Replacements in a minibinder against a Mesorhizobium DUF995 protein

The starting design is a 69-residue minibinder that lays a strand, neighboring loops and its second helix against a DUF995 domain-containing protein from an unclassified Mesorhizobium. All structures and binding effects described here are computed, and none is measured in a laboratory.

Target sequence: MTTITRRAALGAIASVPATAGATAAFASSSLSQPDPHERFQAAVDELKAAAEALDPNIYRWIFNTNGDKQCGLLIAAFRTTTKYEGDGWYATIDGEDHDRIFVERAPERDLNGERWFRLTSYIDGRKCRGFTPESSFTVHYGPRIFEAQS

Starting binder sequence: SNYPIKIELDGEPIMIDGLIDKNMLTEKQRKEAIKQVKEQIKEIKLPTNDLKKLKYYVMLKEQLSYLEQ

In silico complex, binder last:
């Protein structure tokens, strides 16, 4: 009884699982010691939760902690600016060179359960084409334009 | 910012809203598109308070990632 209890107690502390255990041992080590990487990740998680509580329209985060020579840390949160409301004309966000884009479902391009769209716009009579997944569409374009004839 | 990505393939200017149709590119054209998108990314100076430029930077990075798949 005493031998089993002592081994179980030592085993529980020292037995952070060895296979997932390199990850679990690292995580356990981080919890018991001030690890700057774990501290940073906890701060990021708290920041995201707080920001999303203040702005429920935040859709996409960009984090860059190993930035290039110009940037050591980049954190940005982007809001949704549109949703798919059927094929038709949608506003662009800034309206400078073109103020609208024609959006069509492209179901032949759907991937991993995500909807894809064909994009067509015109600048000075020249056709601009492209494709976009829904996750990018909702943050890069503006609202559906319905003709005012109704 | 929603302004189109501008590249030139085989002497033809191409203006792209969203992602280019990779299925229509030769391997040579794909590599050239990658090169030009990388050059445009380098031209964007960071840090910036200009959200249009930051959003354009994101669009260029998405295009590059897609082309490199």
């Amino acid at each position: 009884m005493t031998t089993i209890t002592r081994r179980a107690a030592l085993g529980a502390i020292a037995s952070v699982p060895a296979t997932a255990g390199a990850t679990a041992a690292f995580a356990s080590s981080s919890l018991s010691q001030p690890d700057p990487h774990e501290r940073f990740q906890a701060a990021v998680d708290e920041l995201k939760a707080a920001a999303e509580a203040l702005d429920p329209n935040i859709y996409r985060w960009i984090f860059n902690t190993n930035g290039d020579k110009q940037c050591g840390l980049l954190i940005a949160a982007f809001r949704t600016t549109t949703k798919y409301e059927g094929d038709g004309w949608y506003a662009t966000i800034d309206g400078e060179d073109h103020d609208r884009i024609f959006v069509e479902r492209a179901p032949e391009r759907d991937l991993n359960g995500e909807r894809w769209f064909r994009l067509t716009s015109y600048i000075d009579g020249r056709k601009c084409r492209g494709f976009t997944p829904e996750s990018s569409f909702t943050v890069h374009y503006g609202p559906r334009i319905f003709e005012a004839q109704s | 910012s929603n302004y189109p990505i501008k590249i030139e393939l085989d002497g033809e200017p191409i203006m792209i809203d969203g992602l280019i149709d990779k299925n229509m590119l030769t391997e040579k054209q794909r590599k050239e598109a990658i090169k030009q998108v990388k050059e445009q990314i380098k031209e964007i100076k960071l840090p910036t308070n200009d959200l249009k430029k930051l959003k354009y930077y994101v669009m260029l990075k998405e295009q590059l990632s897609y082309l490199e798949q």

On the binder's second strand and the following loop, Met15 rests on target Ile123 and Cys128, Asp17 and Leu19 pair with the target's backbone, and Asp21 forms a salt bridge with target Arg109. The second helix presents Lys55, Val58, Met59 and Glu62 to a surface around target Arg60, Phe78 and His140. Each variant is compared with the reference, the best design so far, beginning with this one. Replaced residues always belong to the binder.

1. What does Asn2→Leu + Glu62→Gln do? Loop residue Asn2 contacts target Thr92, Tyr141 and the His140 backbone, while Glu62 forms a salt bridge with target Arg60 and a hydrogen bond with His140. The variant is predicted to be deleterious. It has no reliable modelled placement, but the loss of a polar group and a charge may be responsible.

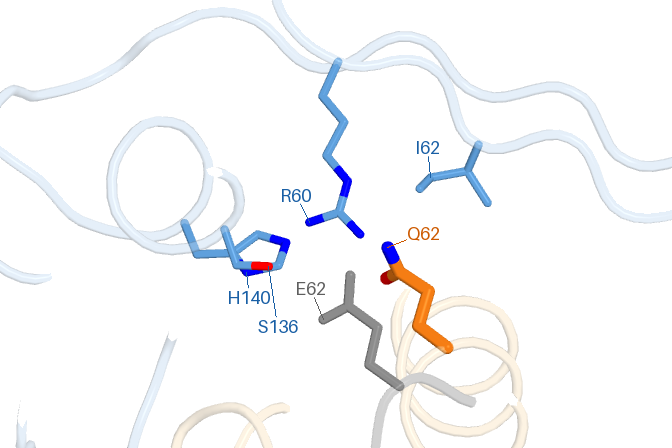
Glu62→Gln is shown with the old side chain gray, the new one orange, and target Arg60, Ile62, Ser136 and His140 blue. Dashes in these pictures mark polar contacts in a single prediction; the description keeps to bonds found in a majority of the models.

2. How does Ile14→Pro + Met15→Pro fare? In the second strand, Ile14 makes no lasting target contact, and Met15 lies against target Ile123 and Cys128. The calculation strongly disfavors the pair and leaves its position uncertain. Proline lacks an amide hydrogen and restricts the backbone, so consecutive prolines probably distort the strand.

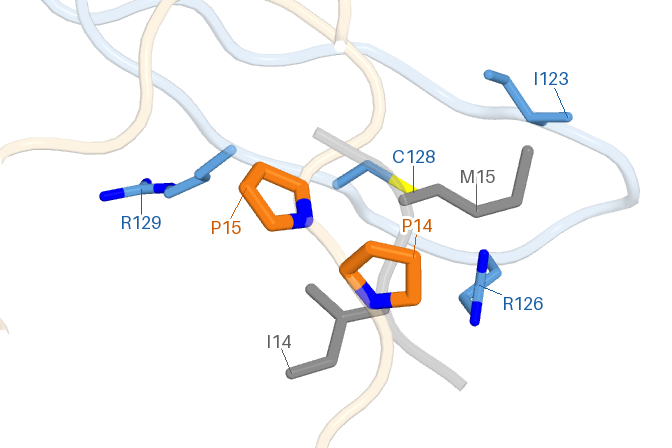
Ile14→Pro + Met15→Pro appears beside target Ile123, Arg126, Cys128 and Arg129.

3. What follows from Pro4→Arg + Asp17→Gly? Loop residue Pro4 touches target Ile123, while Asp17 rests on target Ile101 and hydrogen-bonds to His98, Ser121 and the Gly130 backbone. The predicted effect is deleterious. No dependable arrangement emerges, though removing proline and adding glycine could both loosen the backbone.

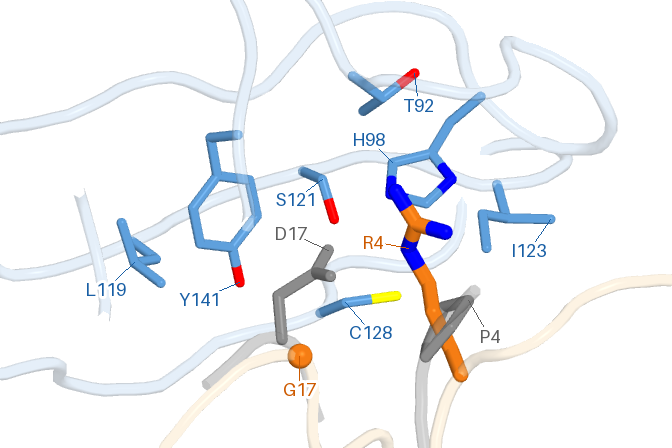
Pro4→Arg + Asp17→Gly is overlaid on the reference near target His98, Ser121 and Ile123.

4. What is the effect of Lys52→Leu + Glu62→Ala? These helix residues form salt bridges with target Glu96 and Arg60, respectively. The variant is predicted to be strongly deleterious. Its contacts are unresolved, but neither new side chain can pair with a charge, which is a plausible cause.

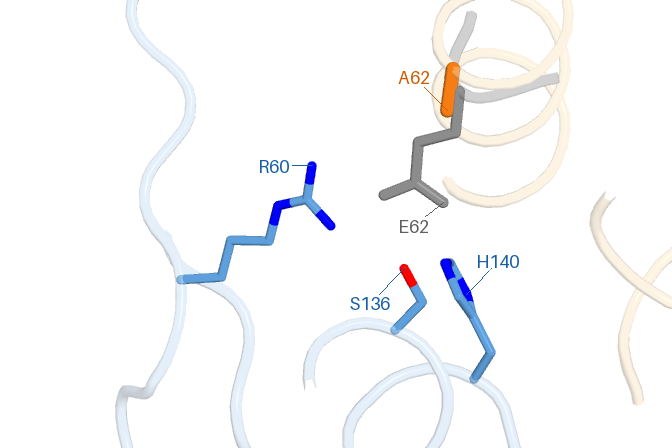
Glu62→Ala is superimposed on the reference beside target Arg60, Ser136 and His140.

5. How does Leu54→Ile + Lys55→Leu compare? In the helix, Leu54 has no consistent target partner, whereas Lys55 lies against target Phe78 and His140 and hydrogen-bonds to the Val139 backbone. This pair is strongly disfavored by the calculation, with no trustworthy complex. Leucine's side chain cannot donate that hydrogen bond, and the β-branched isoleucine may also weaken the helix.

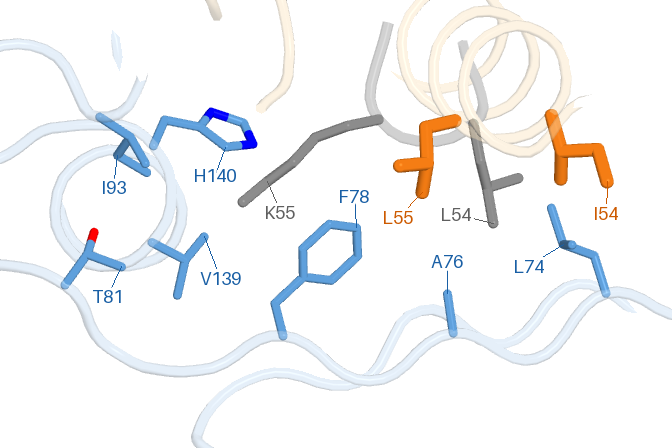
Leu54→Ile + Lys55→Leu is drawn with target Leu74, Phe78, Val139 and His140.

6. What happens with Asp17→Tyr + Glu62→Tyr? Asp17 hydrogen-bonds to target His98 and Ser121, and Glu62 engages target Arg60 and His140. The combination is predicted to be deleterious. The binder's placement is unclear, but bulky rings may fit poorly where carboxylates meet polar partners.

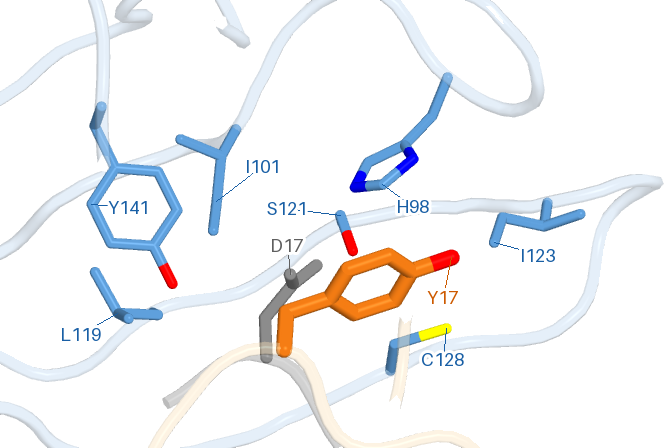
Asp17→Tyr is laid over the reference among target His98, Ile101, Ser121 and Tyr141.

7. What comes of Leu46→Phe + Glu62→Pro? Loop residue Leu46 only grazes target Gln70, while Glu62 pairs with target Arg60. The calculation strongly disfavors this variant and settles on no clear binding mode. Proline removes the charge and probably disturbs the helix too.

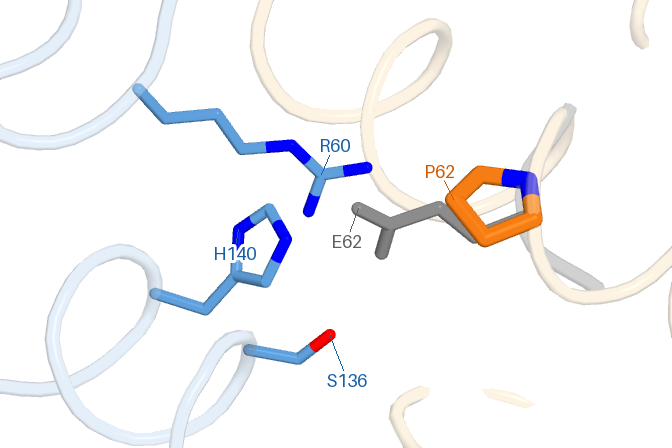
Glu62→Pro is overlaid on the reference next to target Arg60, Ser136 and His140.

8. How does Leu46→Met + Glu62→Arg turn out? Again, Leu46 brushes target Gln70, and Glu62 bonds with target Arg60 and His140. A strongly deleterious effect is predicted. Although the new contacts cannot be assigned, a positive side chain facing target Arg60 would be expected to repel it.

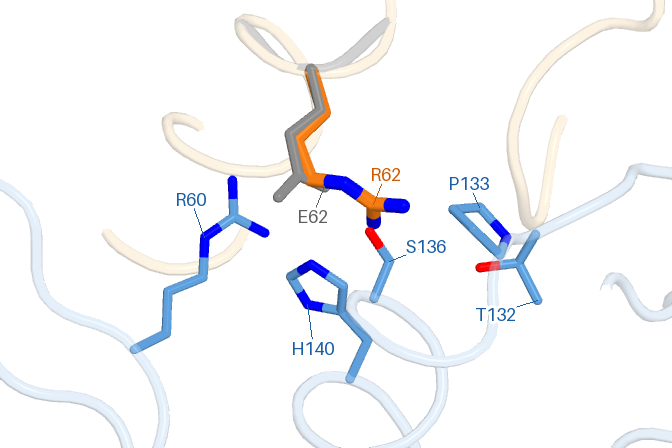
Glu62→Arg is superimposed on the reference near target Arg60, Pro133, Ser136 and His140.

9. What does Ile16→Gln + Lys55→Val do? Strand residue Ile16 lightly touches target Arg129 and Gly130, and Lys55 reaches target Phe78, Val139 and His140. The pair is predicted to be strongly deleterious and cannot be placed reliably. Valine is short and nonpolar, so it probably forfeits the bond to target Val139, though the glutamine may contribute.

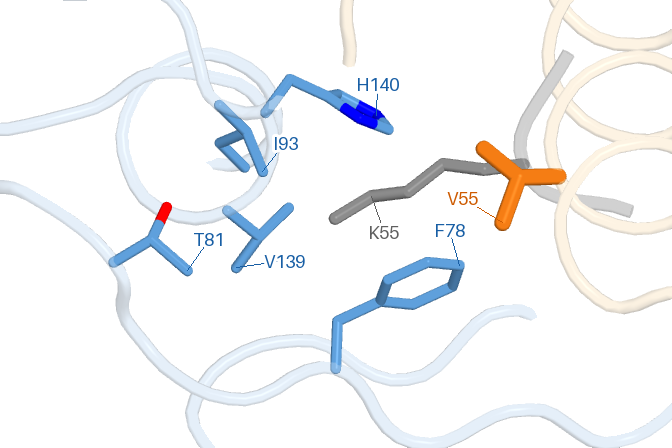
Lys55→Val appears with target Phe78, Ile93, Val139 and His140.

10. What is the result of Asn23→Tyr + Glu62→Leu? Asn23, in a loop, makes marginal contact with target Arg109, while Glu62 pairs with target Arg60. The calculation strongly disfavors the variant, leaving its geometry undetermined. Leucine suits a helix, so its inability to bond with polar partners is a likelier problem than helix distortion.

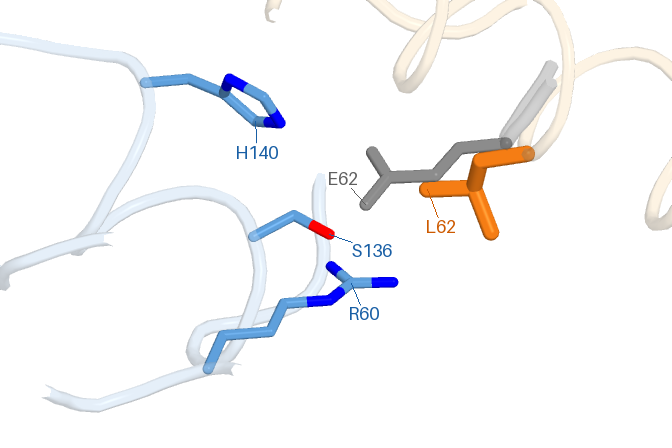
Glu62→Leu is laid over the reference beside target Arg60, Ser136 and His140.

11. How does Tyr3→His + Lys55→Arg fare? Loop residue Tyr3 skims target Asp94 and His98, and Lys55 contacts target Phe78, His140 and the Val139 backbone. The variant is predicted to be strongly beneficial, and both replacements enter the reference. His3 rests on target Asp97, while Arg55 keeps the Val139 bond and lies against target Phe78 and Ile93. Elsewhere, binder Asp17 gains a backbone hydrogen bond with target Arg129, and binder Leu46 and Val58 meet target Cys71 and His140, respectively. Arginine's long, flat-ended side chain may add packing while still donating hydrogen bonds, but its share cannot be separated from that of His3.

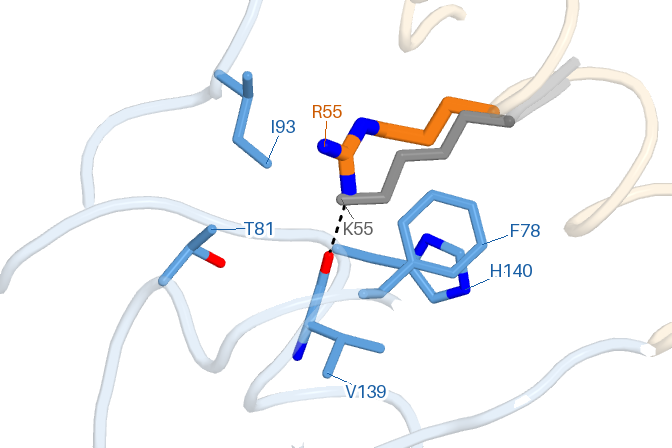
Lys55→Arg is drawn with target Phe78, Ile93, Val139 and His140.

12. What follows from Gly18→Leu + Glu62→Gln? Loop residue Gly18 sits just within reach of target Leu119, Phe131 and Tyr141, and Glu62 now bonds with target Ser136 as well as Arg60 and His140. The predicted effect is strongly deleterious, with no dependable placement. Leucine may crowd the space around the glycine, while glutamine cannot maintain the salt bridge.

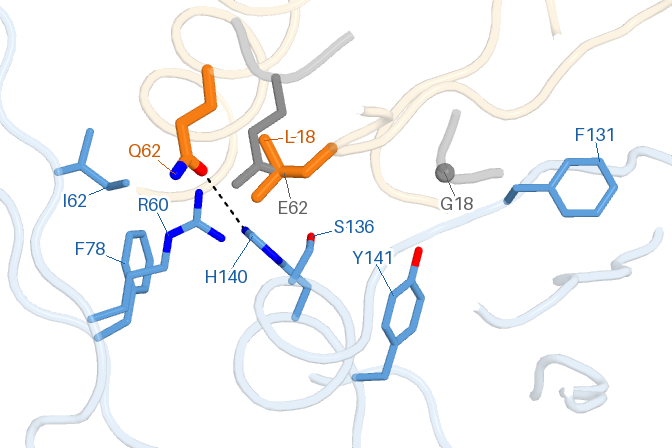
Gly18→Leu + Glu62→Gln appears among target Arg60, Phe131, Ser136, His140 and Tyr141.

13. What happens with Met15→Phe + Glu62→Ala? In this reference, Met15 lies on target Arg126 and Cys128, and Glu62 engages target Arg60, Ser136 and His140. The pair is strongly disfavored by the calculation. Its interface is unresolved, but alanine's inability to make the polar bonds of Glu62 is a likely cause.

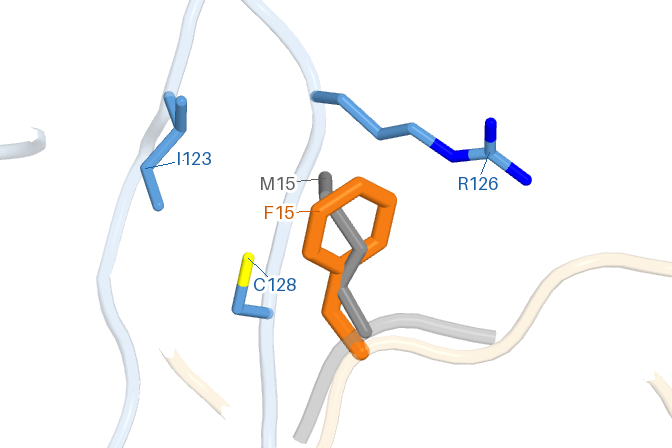
Met15→Phe is overlaid on the reference near target Ile123, Arg126 and Cys128.

14. How does Ser1→Arg + Met59→Asn compare? The terminal Ser1 grazes target Asp94, and helix residue Met59 leans on target His140. The variant is predicted to be deleterious. Arg1 reaches target Asp99, but Asn59 scarcely meets His140. Binder Asp17, Lys52 and Val58 also lose interactions with target His98, Glu96 and His140, respectively. The shorter, polar asparagine may cover the histidine ring less well.

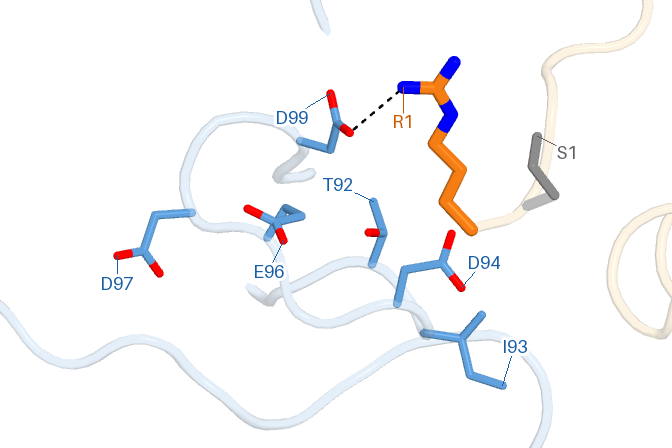
Ser1→Arg is shown beside target Asp94, Glu96, Asp97 and Asp99.

15. What is the effect of Met15→Gly + Val58→Leu? Met15 contacts target Arg126 and Cys128, while helix residue Val58 nestles against target Ile62, Phe78 and His140. The calculation disfavors this variant. Gly15 forms a backbone hydrogen bond with target Arg129 but has no side chain to pack, and Leu58 only brushes target Ile62. Poorer packing at both sites probably outweighs the new bond.

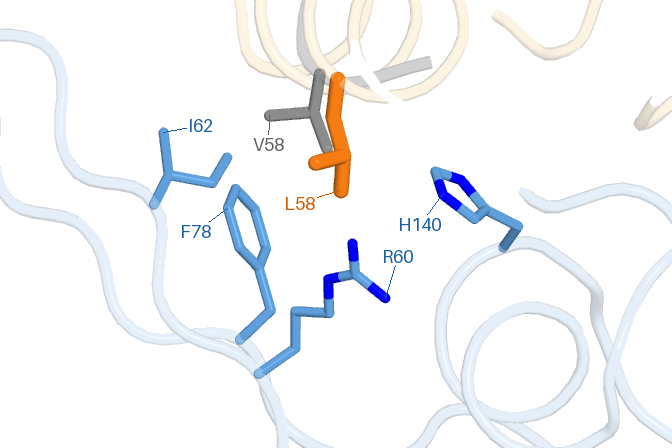
Val58→Leu is drawn with target Arg60, Ile62, Phe78 and His140.

16. What comes of Met15→Phe + Asp17→Asn? Met15 rests on target Arg126 and Cys128, while Asp17 touches target Ile101 and hydrogen-bonds to His98, Ser121 and the Arg129 backbone. The pair is predicted to be beneficial and is carried into the reference. Phe15 keeps methionine's partners and adds a backbone bond with target Arg129. Asn17 retains its backbone bond but trades the other contacts for packing and hydrogen bonding with target Tyr141. Binder Ser1, Asn2 and Arg55 gain interactions with target Asp94, Tyr141 and His140, respectively, while binder Pro4 leaves target Ile123 and binder Lys52 leaves target Asp94 and Glu96. Better strand pairing may explain the gain, though neither replacement is tested alone. Since Phe15 is tolerated here, Ala62 is the likelier liability in variant 13.

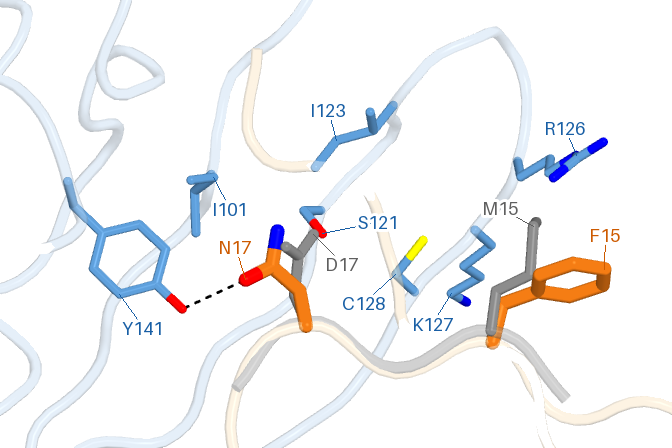
Met15→Phe + Asp17→Asn appears with target Ile101, Ser121, Arg126, Cys128 and Tyr141.

17. What does Phe15→Trp + Glu62→Ile do? Phe15 contacts target Arg126, Cys128 and the Arg129 backbone, and Glu62 bonds with target Arg60, Ser136 and His140. The calculation strongly disfavors the variant and yields no reliable complex. Isoleucine cannot supply those polar bonds, and tryptophan may be too large for its site.

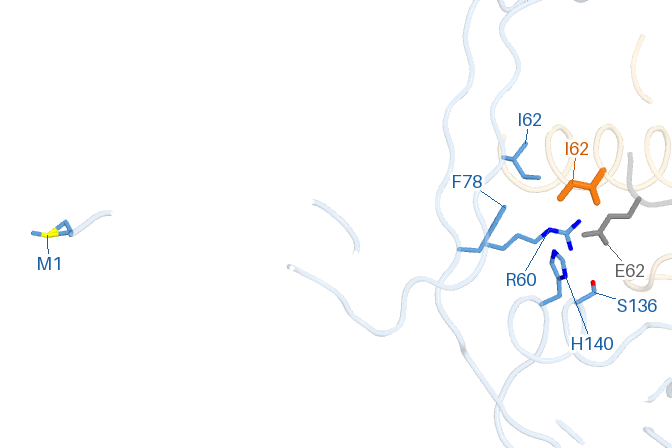
Glu62→Ile is shown near target Arg60, Ile62, Ser136 and His140.

The best design overall is variant 16, which carries Tyr3→His + Met15→Phe + Asp17→Asn + Lys55→Arg. The calculation strongly favors it over the starting design, and its interface is modelled with confidence.

Final binder sequence: SNHPIKIELDGEPIFINGLIDKNMLTEKQRKEAIKQVKEQIKEIKLPTNDLKKLRYYVMLKEQLSYLEQ

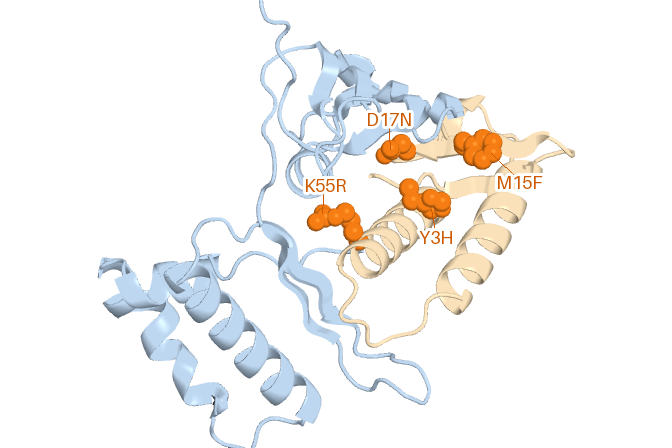
The whole final complex shows the target in pale blue and the binder in pale orange, with side chains that differ from the start as orange spheres.

Against this target, the predictions favor a binder that combines backbone pairing with a closely packed helix. Binder positions 15, 17 and 19 pair with the backbone of target Arg129 and Phe131. The favored combination puts a sizable nonpolar side chain, phenylalanine, at 15 against target Arg126 and Cys128, and a small polar one, asparagine, at 17 beside target Tyr141. Binder Leu19 and Tyr66 cover target Trp116, and binder Asp21 pairs with target Arg109, although no variant tests these positions.

On the helix, the predictions favor a long hydrogen-bond donor such as arginine at 55, reaching past target Phe78 to the Val139 backbone. They also favor compact valine at 58, methionine at 59 against target His140, and glutamate at 62 facing target Arg60, Ser136 and His140. Every variant that replaces Glu62 is disfavored, which suggests that its charge matters, though each also carries a second replacement. With the same caution, the predictions argue against proline or glycine at the tested strand positions, nonpolar side chains at 55, and extra bulk at 18 or 58.